# Mutating a minibinder against mitochondrial ribosomal protein mL38

The target is large ribosomal subunit protein mL38 from Octopodidae, possibly a single domain of it: MSENIQIRYGNTEVHPGMNLTPSMTKHQPHIKFEAEANSYYTLIMNDADFPSHSDQKMSEFQHWLIVNIPGSDLSRGDVLTEYVGPLPNKGSGYHRYVFMLYKQSKGKMEFRGERRINNRTSDGRKAYNLMDFARKHSLVEPVYGNFFQSEWDESVPKVYEQMKM

The starting design is a 68-residue helical minibinder: DEEIRRLLREELGYYRRAFGFSALDAFVFEIIIGAAAELAARDDEDARRRAREILRRAVESARRRFGR

Folding the sequences together gives this model.
């Protein structure tokens, strides 16, 4: 990972390790990266500190997964896990929300055995194993990455309600 | 910037072996190292100061995880 992926929430660009609130990151961000025109990409956003930094028994928590992104056009990708903003528990401290972009070495793929998770459920999002997913689909190493940190704010209970948590 | 990356990777490798450092933790450290290296390469003292702060925070985070 030699270059950052550009991630913008409204007018705020994400810089590595930046603190953002759940309110600021409630809706999916604008994503920009330099892509090879005839290549396909996988974008993953996971919480590394679920349910907390000190208790990671249910890490990772998957917030967003788009596969088969043609070039840099996310809107033409296949959304396997719909975006849900940060939901750090009150008192759990800061969580790291990590974005990873993989170039799909095999081009457009079927991603067999993967479930589709909408933005109304946490089923399938907890205890997510990134390395198993990457190995299964021959995703070797992310080409770009970025992350921000977030702690509880008053918008989080609504996200839990949305997720039926 | 290249030498700083190498030194931090060596120390990171030790922590990964000793303490069961997750793949996602490793990705976060690589992101931080890359950002700091890019800032440190600028001919801009403010950018270098920010790079040092980024690295300082990364070290503090690692100590909290592995300072038992």
């Amino acid at each position: 990972m030699s270059e950052n992926i550009q991630i913008r929430y409204g007018n705020t660009e994400v810089h590595p390790g930046m603190n953002l609130t759940p309110s600021m990151t409630k809706h999916q961000p604008h994503i920009k990266f330099e892509a090879e025109a005839n290549s396909y990409y996988t974008l993953i956003m996971n919480d590394a500190d679920f349910p907390s930094h000190s208790d990671q028994k249910m890490s990772e928590f998957q917030h967003w997964l788009i596969v088969n992104i043609p070039g840099s056009d996310l809107s033409r990708g296949d959304v396997l896990t719909e975006y849900v903003g940060p939901l750090p528990n009150k008192g759990s401290g800061y969580h790291r929300y990590v974005f990873m972009l993989y170039k799909q070495s095999k081009g457009k793929m079927e991603f067999r055995g993967e479930r589709r998770i909408n933005n109304r459920t946490s089923d399938g999002r907890k205890a997510y194993n990134l390395m198993d997913f990457a190995r299964k689909h021959s995703l070797v190493e992310p080409v770009y990455g970025n992350f921000f940190q977030s702690e509880w704010d008053e918008s989080v209970p609504k996200v839990y309600e949305q997720m039926k948590m | 910037d290249e030498e700083i990356r190498r030194l931090l990777r060596e120390e990171l490798g030790y922590y990964r072996r000793a303490f069961g450092f997750s793949a996602l933790d490793a990705f976060v450290f690589e992101i931080i190292i890359g950002a700091a290296a890019e800032l440190a390469a600028r001919d801009d003292e403010d950018a270098r100061r920010r790079a040092r702060e980024i690295l300082r925070r990364a070290v503090e985070s690692a100590r909290r995880r592995f300072g038992r």

The site centres on the target's strand residues Val98, Met100 and Phe147, with Met1, Pro16 and Met131 adding nonpolar surface and Asp49, Glu60 and Arg96 supplying charges. The binder lays its second helix across this site, while its third helix reaches target Asp49 and His53.

All structures and binding effects described here come from computer prediction, not laboratory measurement. Each variant is compared with the baseline, the best design up to that point.

## I31Q

Binder Ile31, in helix 2, packs against target Met1, Pro16, Gly145, Asn146 and Phe147. As a result of I31Q, predicted affinity falls sharply. The model finds no reliable binding pose, probably because a polar amide is costly to bury in this largely nonpolar pocket.

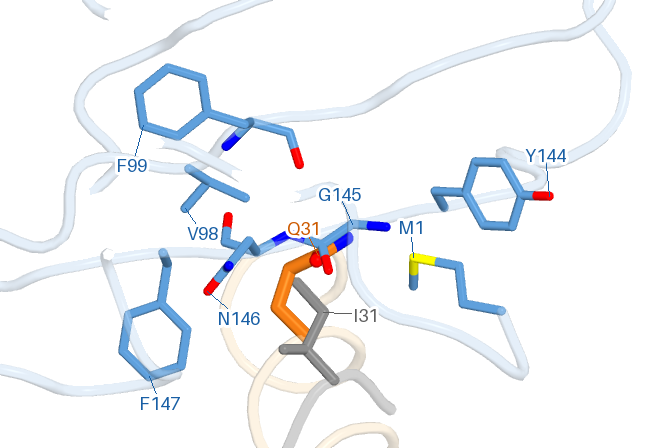
I31Q laid onto the baseline pose near target Met1, Val98 and Phe147, with the old side chain gray, the new one orange and target residues blue. Only one of the repeated predictions is pictured each time, with dashes for its possible hydrogen bonds; the description keeps to bonds found in a majority of the models.

## L24P

Binder Leu24, early in helix 2, rests on target Ala48, Glu60, Val98 and Met100. The L24P mutant is expected to bind far less avidly than the baseline. Its placement is uncertain. Proline's rigid ring may distort the helix or fit this surface poorly.

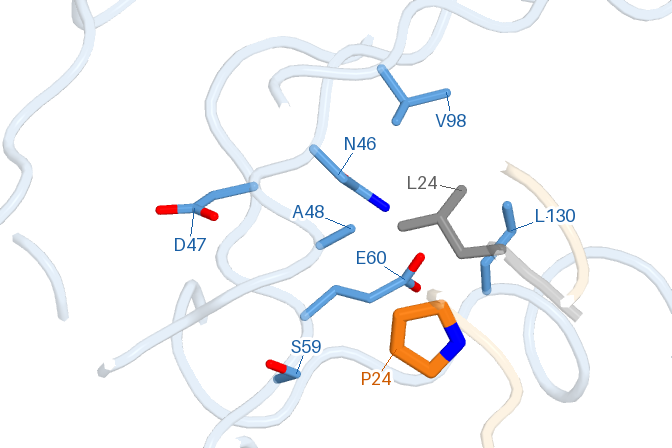
L24P near target Ala48, Glu60 and Val98.

## E38Y

Binder Glu38, late in helix 2, only grazes target Glu3. Checked in silico, E38Y looks like a major downgrade. No dependable pose emerges. An aromatic ring may be awkward here, but so faint an original contact does not explain the loss.

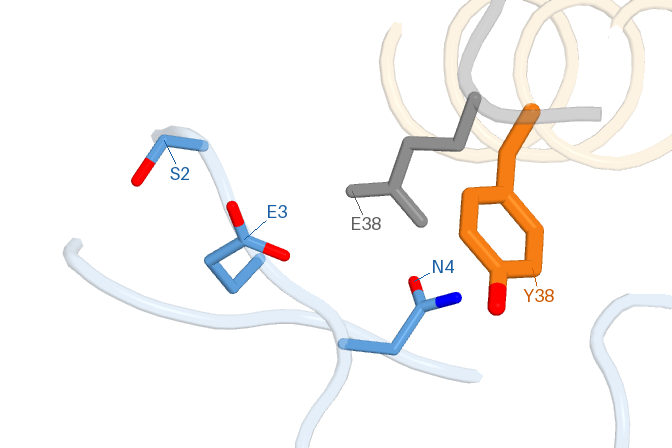
E38Y beside target Ser2, Glu3 and Asn4.

## I31V

Valine shortens binder Ile31 by one carbon where it meets target Met1, Pro16 and Gly145 through Phe147. Modelled with the target, the I31V variant seems a weaker binder. Its pose is unsettled, suggesting that the pocket needs filling as well as nonpolar chemistry.

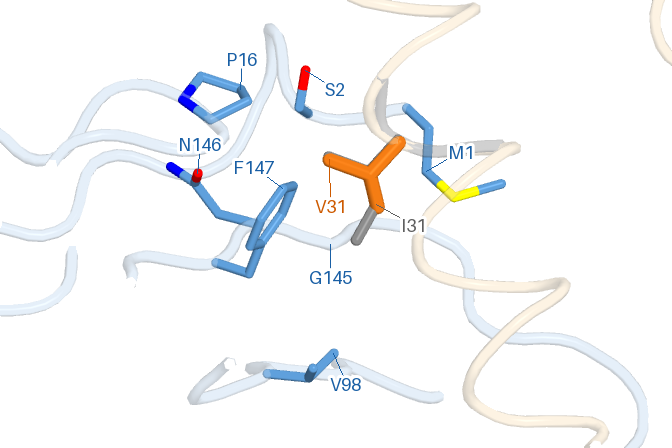
I31V among target Met1, Pro16, Gly145, Asn146 and Phe147.

## G20A

Binder Gly20 lies in the loop before helix 2 and makes no lasting target contact. With G20A, predicted affinity increases, and this variant becomes the baseline. Ala20 also stays clear of the target, so any benefit is presumably indirect: alanine restricts the backbone and may steady the loop.

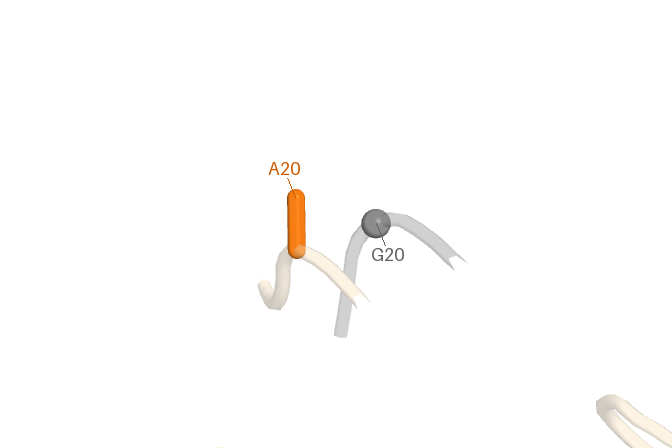
G20A with the old binder laid onto the new pose and no target residue near enough to draw.

## I32V

Binder Ile32, in helix 2, leans on target Phe147. The I32V mutant is predicted to bind more avidly than the baseline, and the mutation is kept. Val32 retains the contact. Its smaller side chain may let the helix settle more comfortably against the ring.

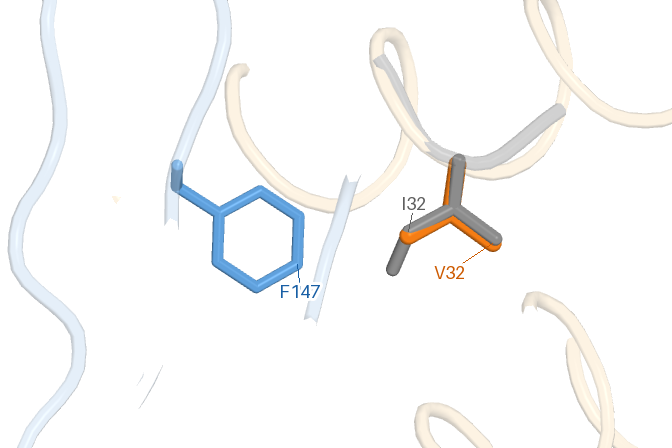
I32V against target Phe147.

## F27E + E30V + R57Y

In binder helix 2, Phe27 covers target Met1, Val98, Met100, Pro142 and Gly145, while Glu30 has no stable contact. Arg57, in helix 3, brushes target Gly17 through Asn19. In silico, F27E + E30V + R57Y looks like a severe downgrade.

Glu27 retains only target Met100 and Pro142, Val30 skims Met1, and Tyr57 hydrogen-bonds to Asn19. Binder Leu24 loses target Met100, though Ile31 gains Met1. Placing a charge on a nonpolar patch is a likely cost, but no mutation is tested alone.

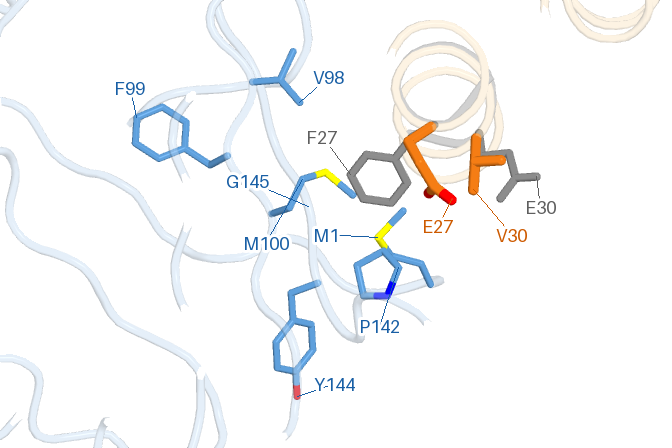
F27E and E30V near target Met1, Val98, Met100 and Pro142.

## V28L

Binder Val28, in helix 2, sits against target Val98 and Phe147. In the modelled complex, V28L appears a much weaker binder. Leu28 keeps these contacts and also reaches target Arg96. The longer side chain probably crowds a tight space; added contact need not mean better fit.

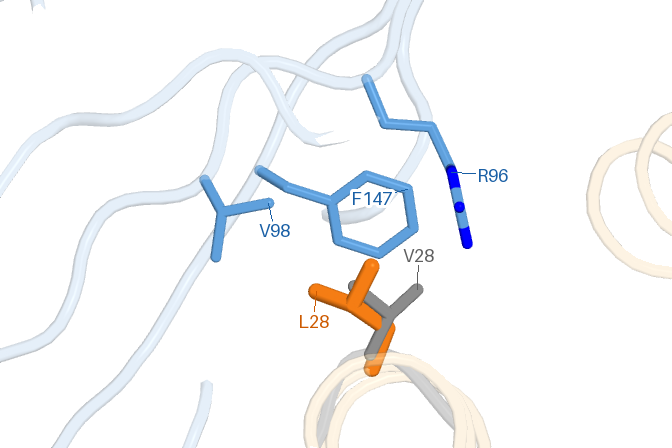
V28L among target Arg96, Val98 and Phe147.

## E11F + L24N + A26Q

Binder Leu24 touches target Ala48, Glu60, Val98 and Met100; Glu11 in helix 1 and Ala26 in helix 2 have no regular partners there. As a result of E11F + L24N + A26Q, computed affinity rises, and all three mutations enter the baseline.

Asn24 gives up target Val98 and Met100, stays against Ala48 and Glu60, and hydrogen-bonds to Glu60. Phe11 and Gln26 remain off the interface. Elsewhere, binder Arg42 gains a salt bridge to target Glu3, Ile31 picks up Met1, and Val28 leaves Val98. An amide is a plausible match for the acidic Glu60, but the gain belongs to the combination.

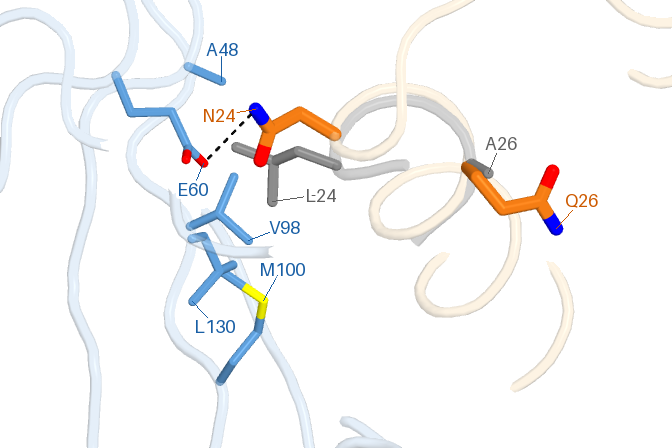
L24N and A26Q near target Ala48, Glu60, Val98 and Met100.

## V28L on the updated baseline

Binder Val28 now packs only against target Phe147. Here the V28L mutant is expected to bind far less avidly than the baseline. Leu28 again touches target Arg96, Val98 and Phe147, while the binder's Ile31 loses Met1, Arg42 loses Glu3 and Arg65 loses its packing against Arg96. These scattered changes suggest that the extra bulk shifts the binder.

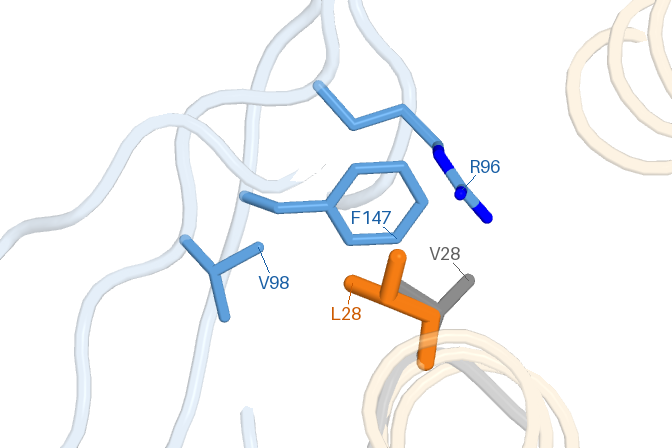
V28L on the updated baseline, with target Arg96, Val98 and Phe147.

## I31L

Leucine has the volume of binder Ile31 but branches differently in the pocket formed by target Met1, Pro16 and Gly145 through Phe147. Checked computationally, I31L looks like a downgrade.

Leu31 trades target Met1 and Pro16 for Glu3. Binder Arg42 loses its salt bridge and Asn24 its packing against target Glu60, despite new peripheral hydrogen bonds to Ser2 and His53. The pocket apparently selects for shape as well as size.

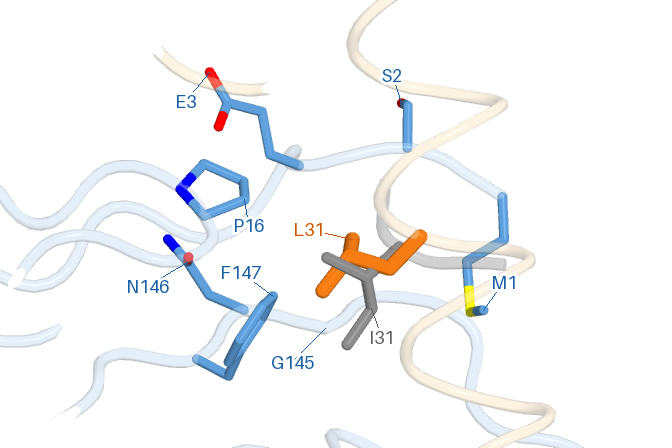
I31L among target Met1, Glu3, Pro16 and Phe147.

## N24H + F27H + R50K

Binder Asn24 hydrogen-bonds to target Glu60, and Phe27 now lies on Met100, Leu130, Met131 and Pro142. Binder Arg50, in helix 3, pairs with target Glu3 and rests on His15. The modelled N24H + F27H + R50K variant seems a far weaker binder. It has no trustworthy pose. Polar histidine may suit the Phe27 patch poorly, though any of these mutations could contribute.

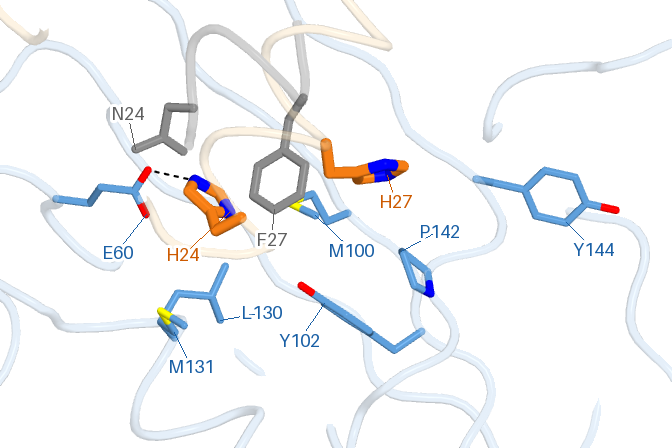
F27H and N24H near target Glu60, Met100, Leu130, Met131 and Pro142.

## I31L + V32G + R57L

Binder Ile31 fills its pocket, Val32 touches target Phe147, and Arg57 lies against target Met18. With I31L + V32G + R57L, predicted affinity drops steeply.

Leu31 loses target Pro16, Gly32 hardly reaches Phe147, and Leu57 meets Gly17 and Met18. Binder Asp25 also nears the like-charged target Asp49. The loss exceeds that of I31L alone, possibly because glycine removes packing and loosens the helix.

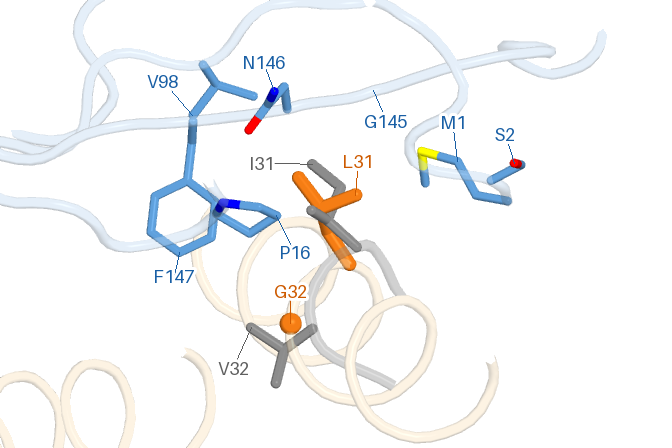
I31L and V32G near target Met1, Pro16 and Phe147.

## R42I + R50F + I54V

Binder Arg42, in a loop, and Arg50 both form salt bridges with target Glu3, while Ile54 in helix 3 packs against target Pro16. The R42I + R50F + I54V mutant is predicted to bind much less avidly than the baseline. The model cannot place it with confidence. Removing both positive partners of Glu3 is a plausible cause, although I54V may add to the loss.

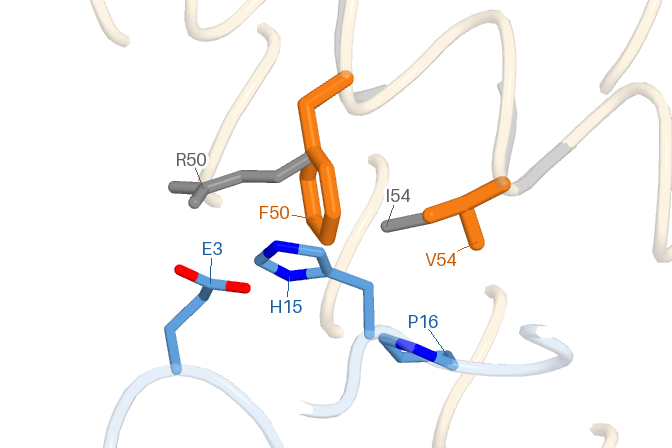
R50F and I54V laid onto the baseline pose near target Glu3, His15 and Pro16.

## R42N + I54W + R65K

Binder Arg42 pairs with target Glu3, and Ile54 touches Pro16. Binder Arg65, late in helix 3, forms a salt bridge with target Asp49 and lies against His53 and the like-charged Arg96. In silico, R42N + I54W + R65K looks like a large downgrade. No convincing pose results. The lost charge, bulky tryptophan and shorter lysine could each be responsible.

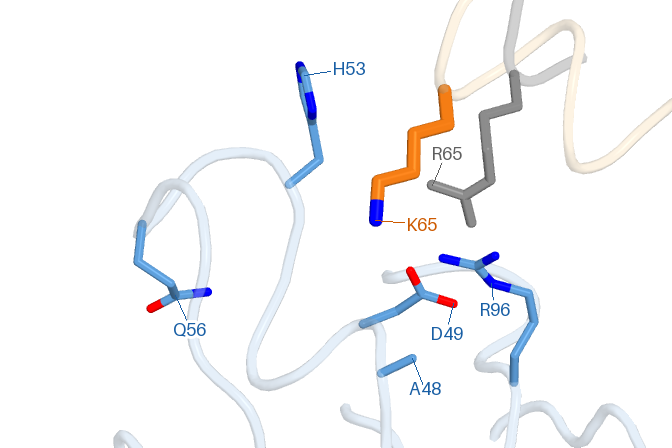
R65K near target Asp49, His53 and Arg96.

## D25N

Binder Asp25, in helix 2, forms a salt bridge with target Arg96. Modelled in complex, the D25N variant appears a weaker binder. Asn25 still hydrogen-bonds to Arg96, and binder Arg65 gains a hydrogen bond to target Gln149. Because asparagine is nearly aspartate's shape, the missing charge probably accounts for the loss.

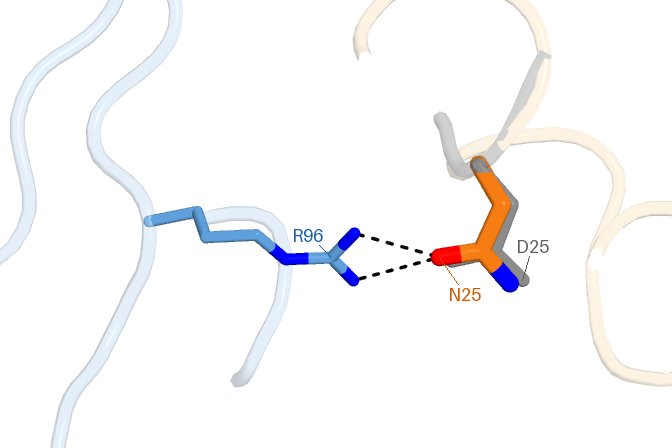
D25N beside target Arg96.

## A20G + F27P + A35Q

Binder Ala20 is away from the target, Phe27 covers the patch around target Met100, and Ala35 in helix 2 lightly touches target Ser2 and Pro16. As a result of A20G + F27P + A35Q, computed affinity decreases greatly.

Gly20 makes no steady contact, Pro27 merely skims target Val98 and Met100, and Gln35 hydrogen-bonds to the Gly145 backbone. Binder Asn24 loses target Glu60, and Ile31 loses Met1. Proline probably disturbs the helix while removing aromatic packing, and undoing G20A may cost more still.

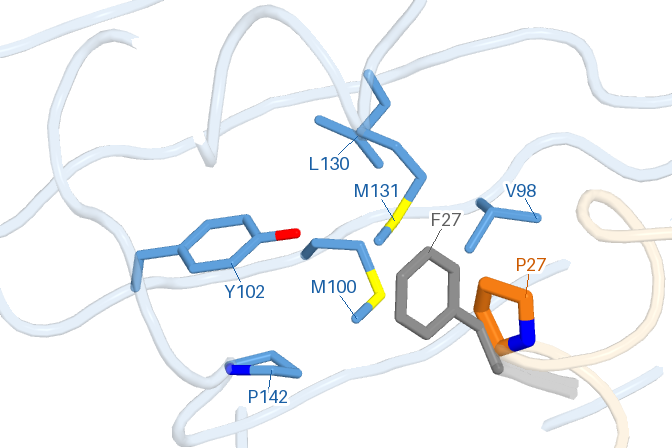
F27P near target Val98, Met100, Leu130, Met131 and Pro142.

## N24T + E38R + L39H

Binder Asn24 hydrogen-bonds to target Glu60, while Glu38 and Leu39 in helix 2 lie against target Glu3. The N24T + E38R + L39H mutant is expected to bind about as well as the baseline, which stays unchanged.

Thr24 preserves the hydrogen bond and adds target Val98. Arg38 forms a salt bridge with target Glu3, and His39 hydrogen-bonds to it and touches Met1. Binder Arg42 loses its own bridge, however, so Glu3 may simply be exchanging partners.

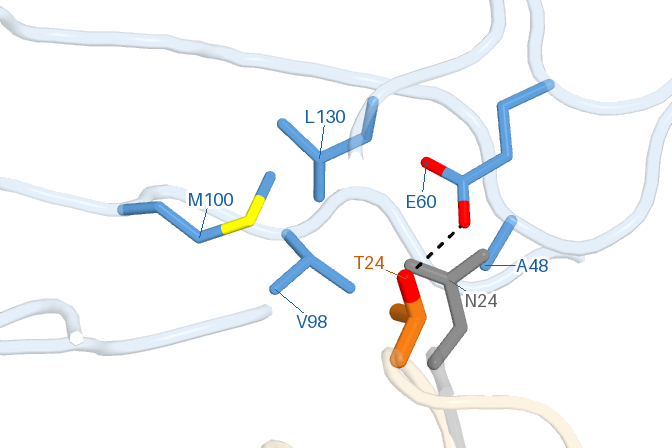
N24T near target Ala48, Glu60 and Val98.

## The final design

The best design carries E11F + G20A + L24N + A26Q + I32V. It is predicted to bind far better than the starting design, with a confidently modelled interface.

Its sequence is: DEEIRRLLREFLGYYRRAFAFSANDQFVFEIVIGAAAELAARDDEDARRRAREILRRAVESARRRFGR

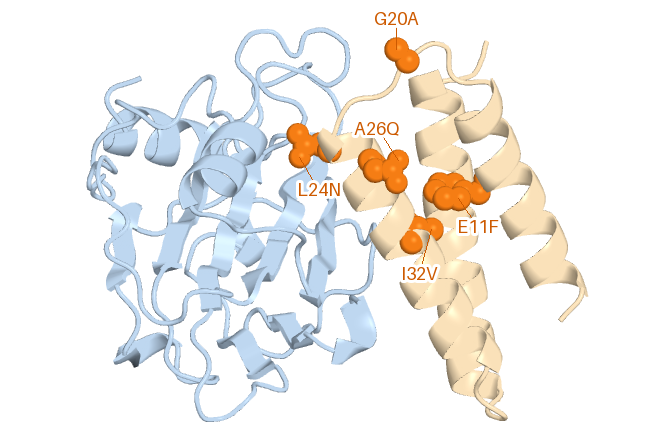
The final complex, with the target pale blue, the binder pale orange and the mutated side chains as orange spheres.

## What the target wants

The predictions favor a helix with closely fitted nonpolar side chains. Binder position 31 prefers isoleucine, in the pocket between target Met1, Pro16 and Phe147, over valine, leucine or glutamine. Positions 28 and 32 favor compact valines against target Phe147. Phenylalanine at 27 appears to suit the patch around target Met100, although it is only replaced alongside other mutations.

Around this core, the predictions favor aspartate at binder position 25 for target Arg96, and alanine over glycine at loop position 20. Combined mutations give weaker support to a small hydrogen-bond donor at 24 for target Glu60, positive partners such as Arg42 and Arg50 for target Glu3, and Arg65 for target Asp49. The models argue against proline in the binding helix, polar groups in the nonpolar core, leucine at 28 and tyrosine at 38.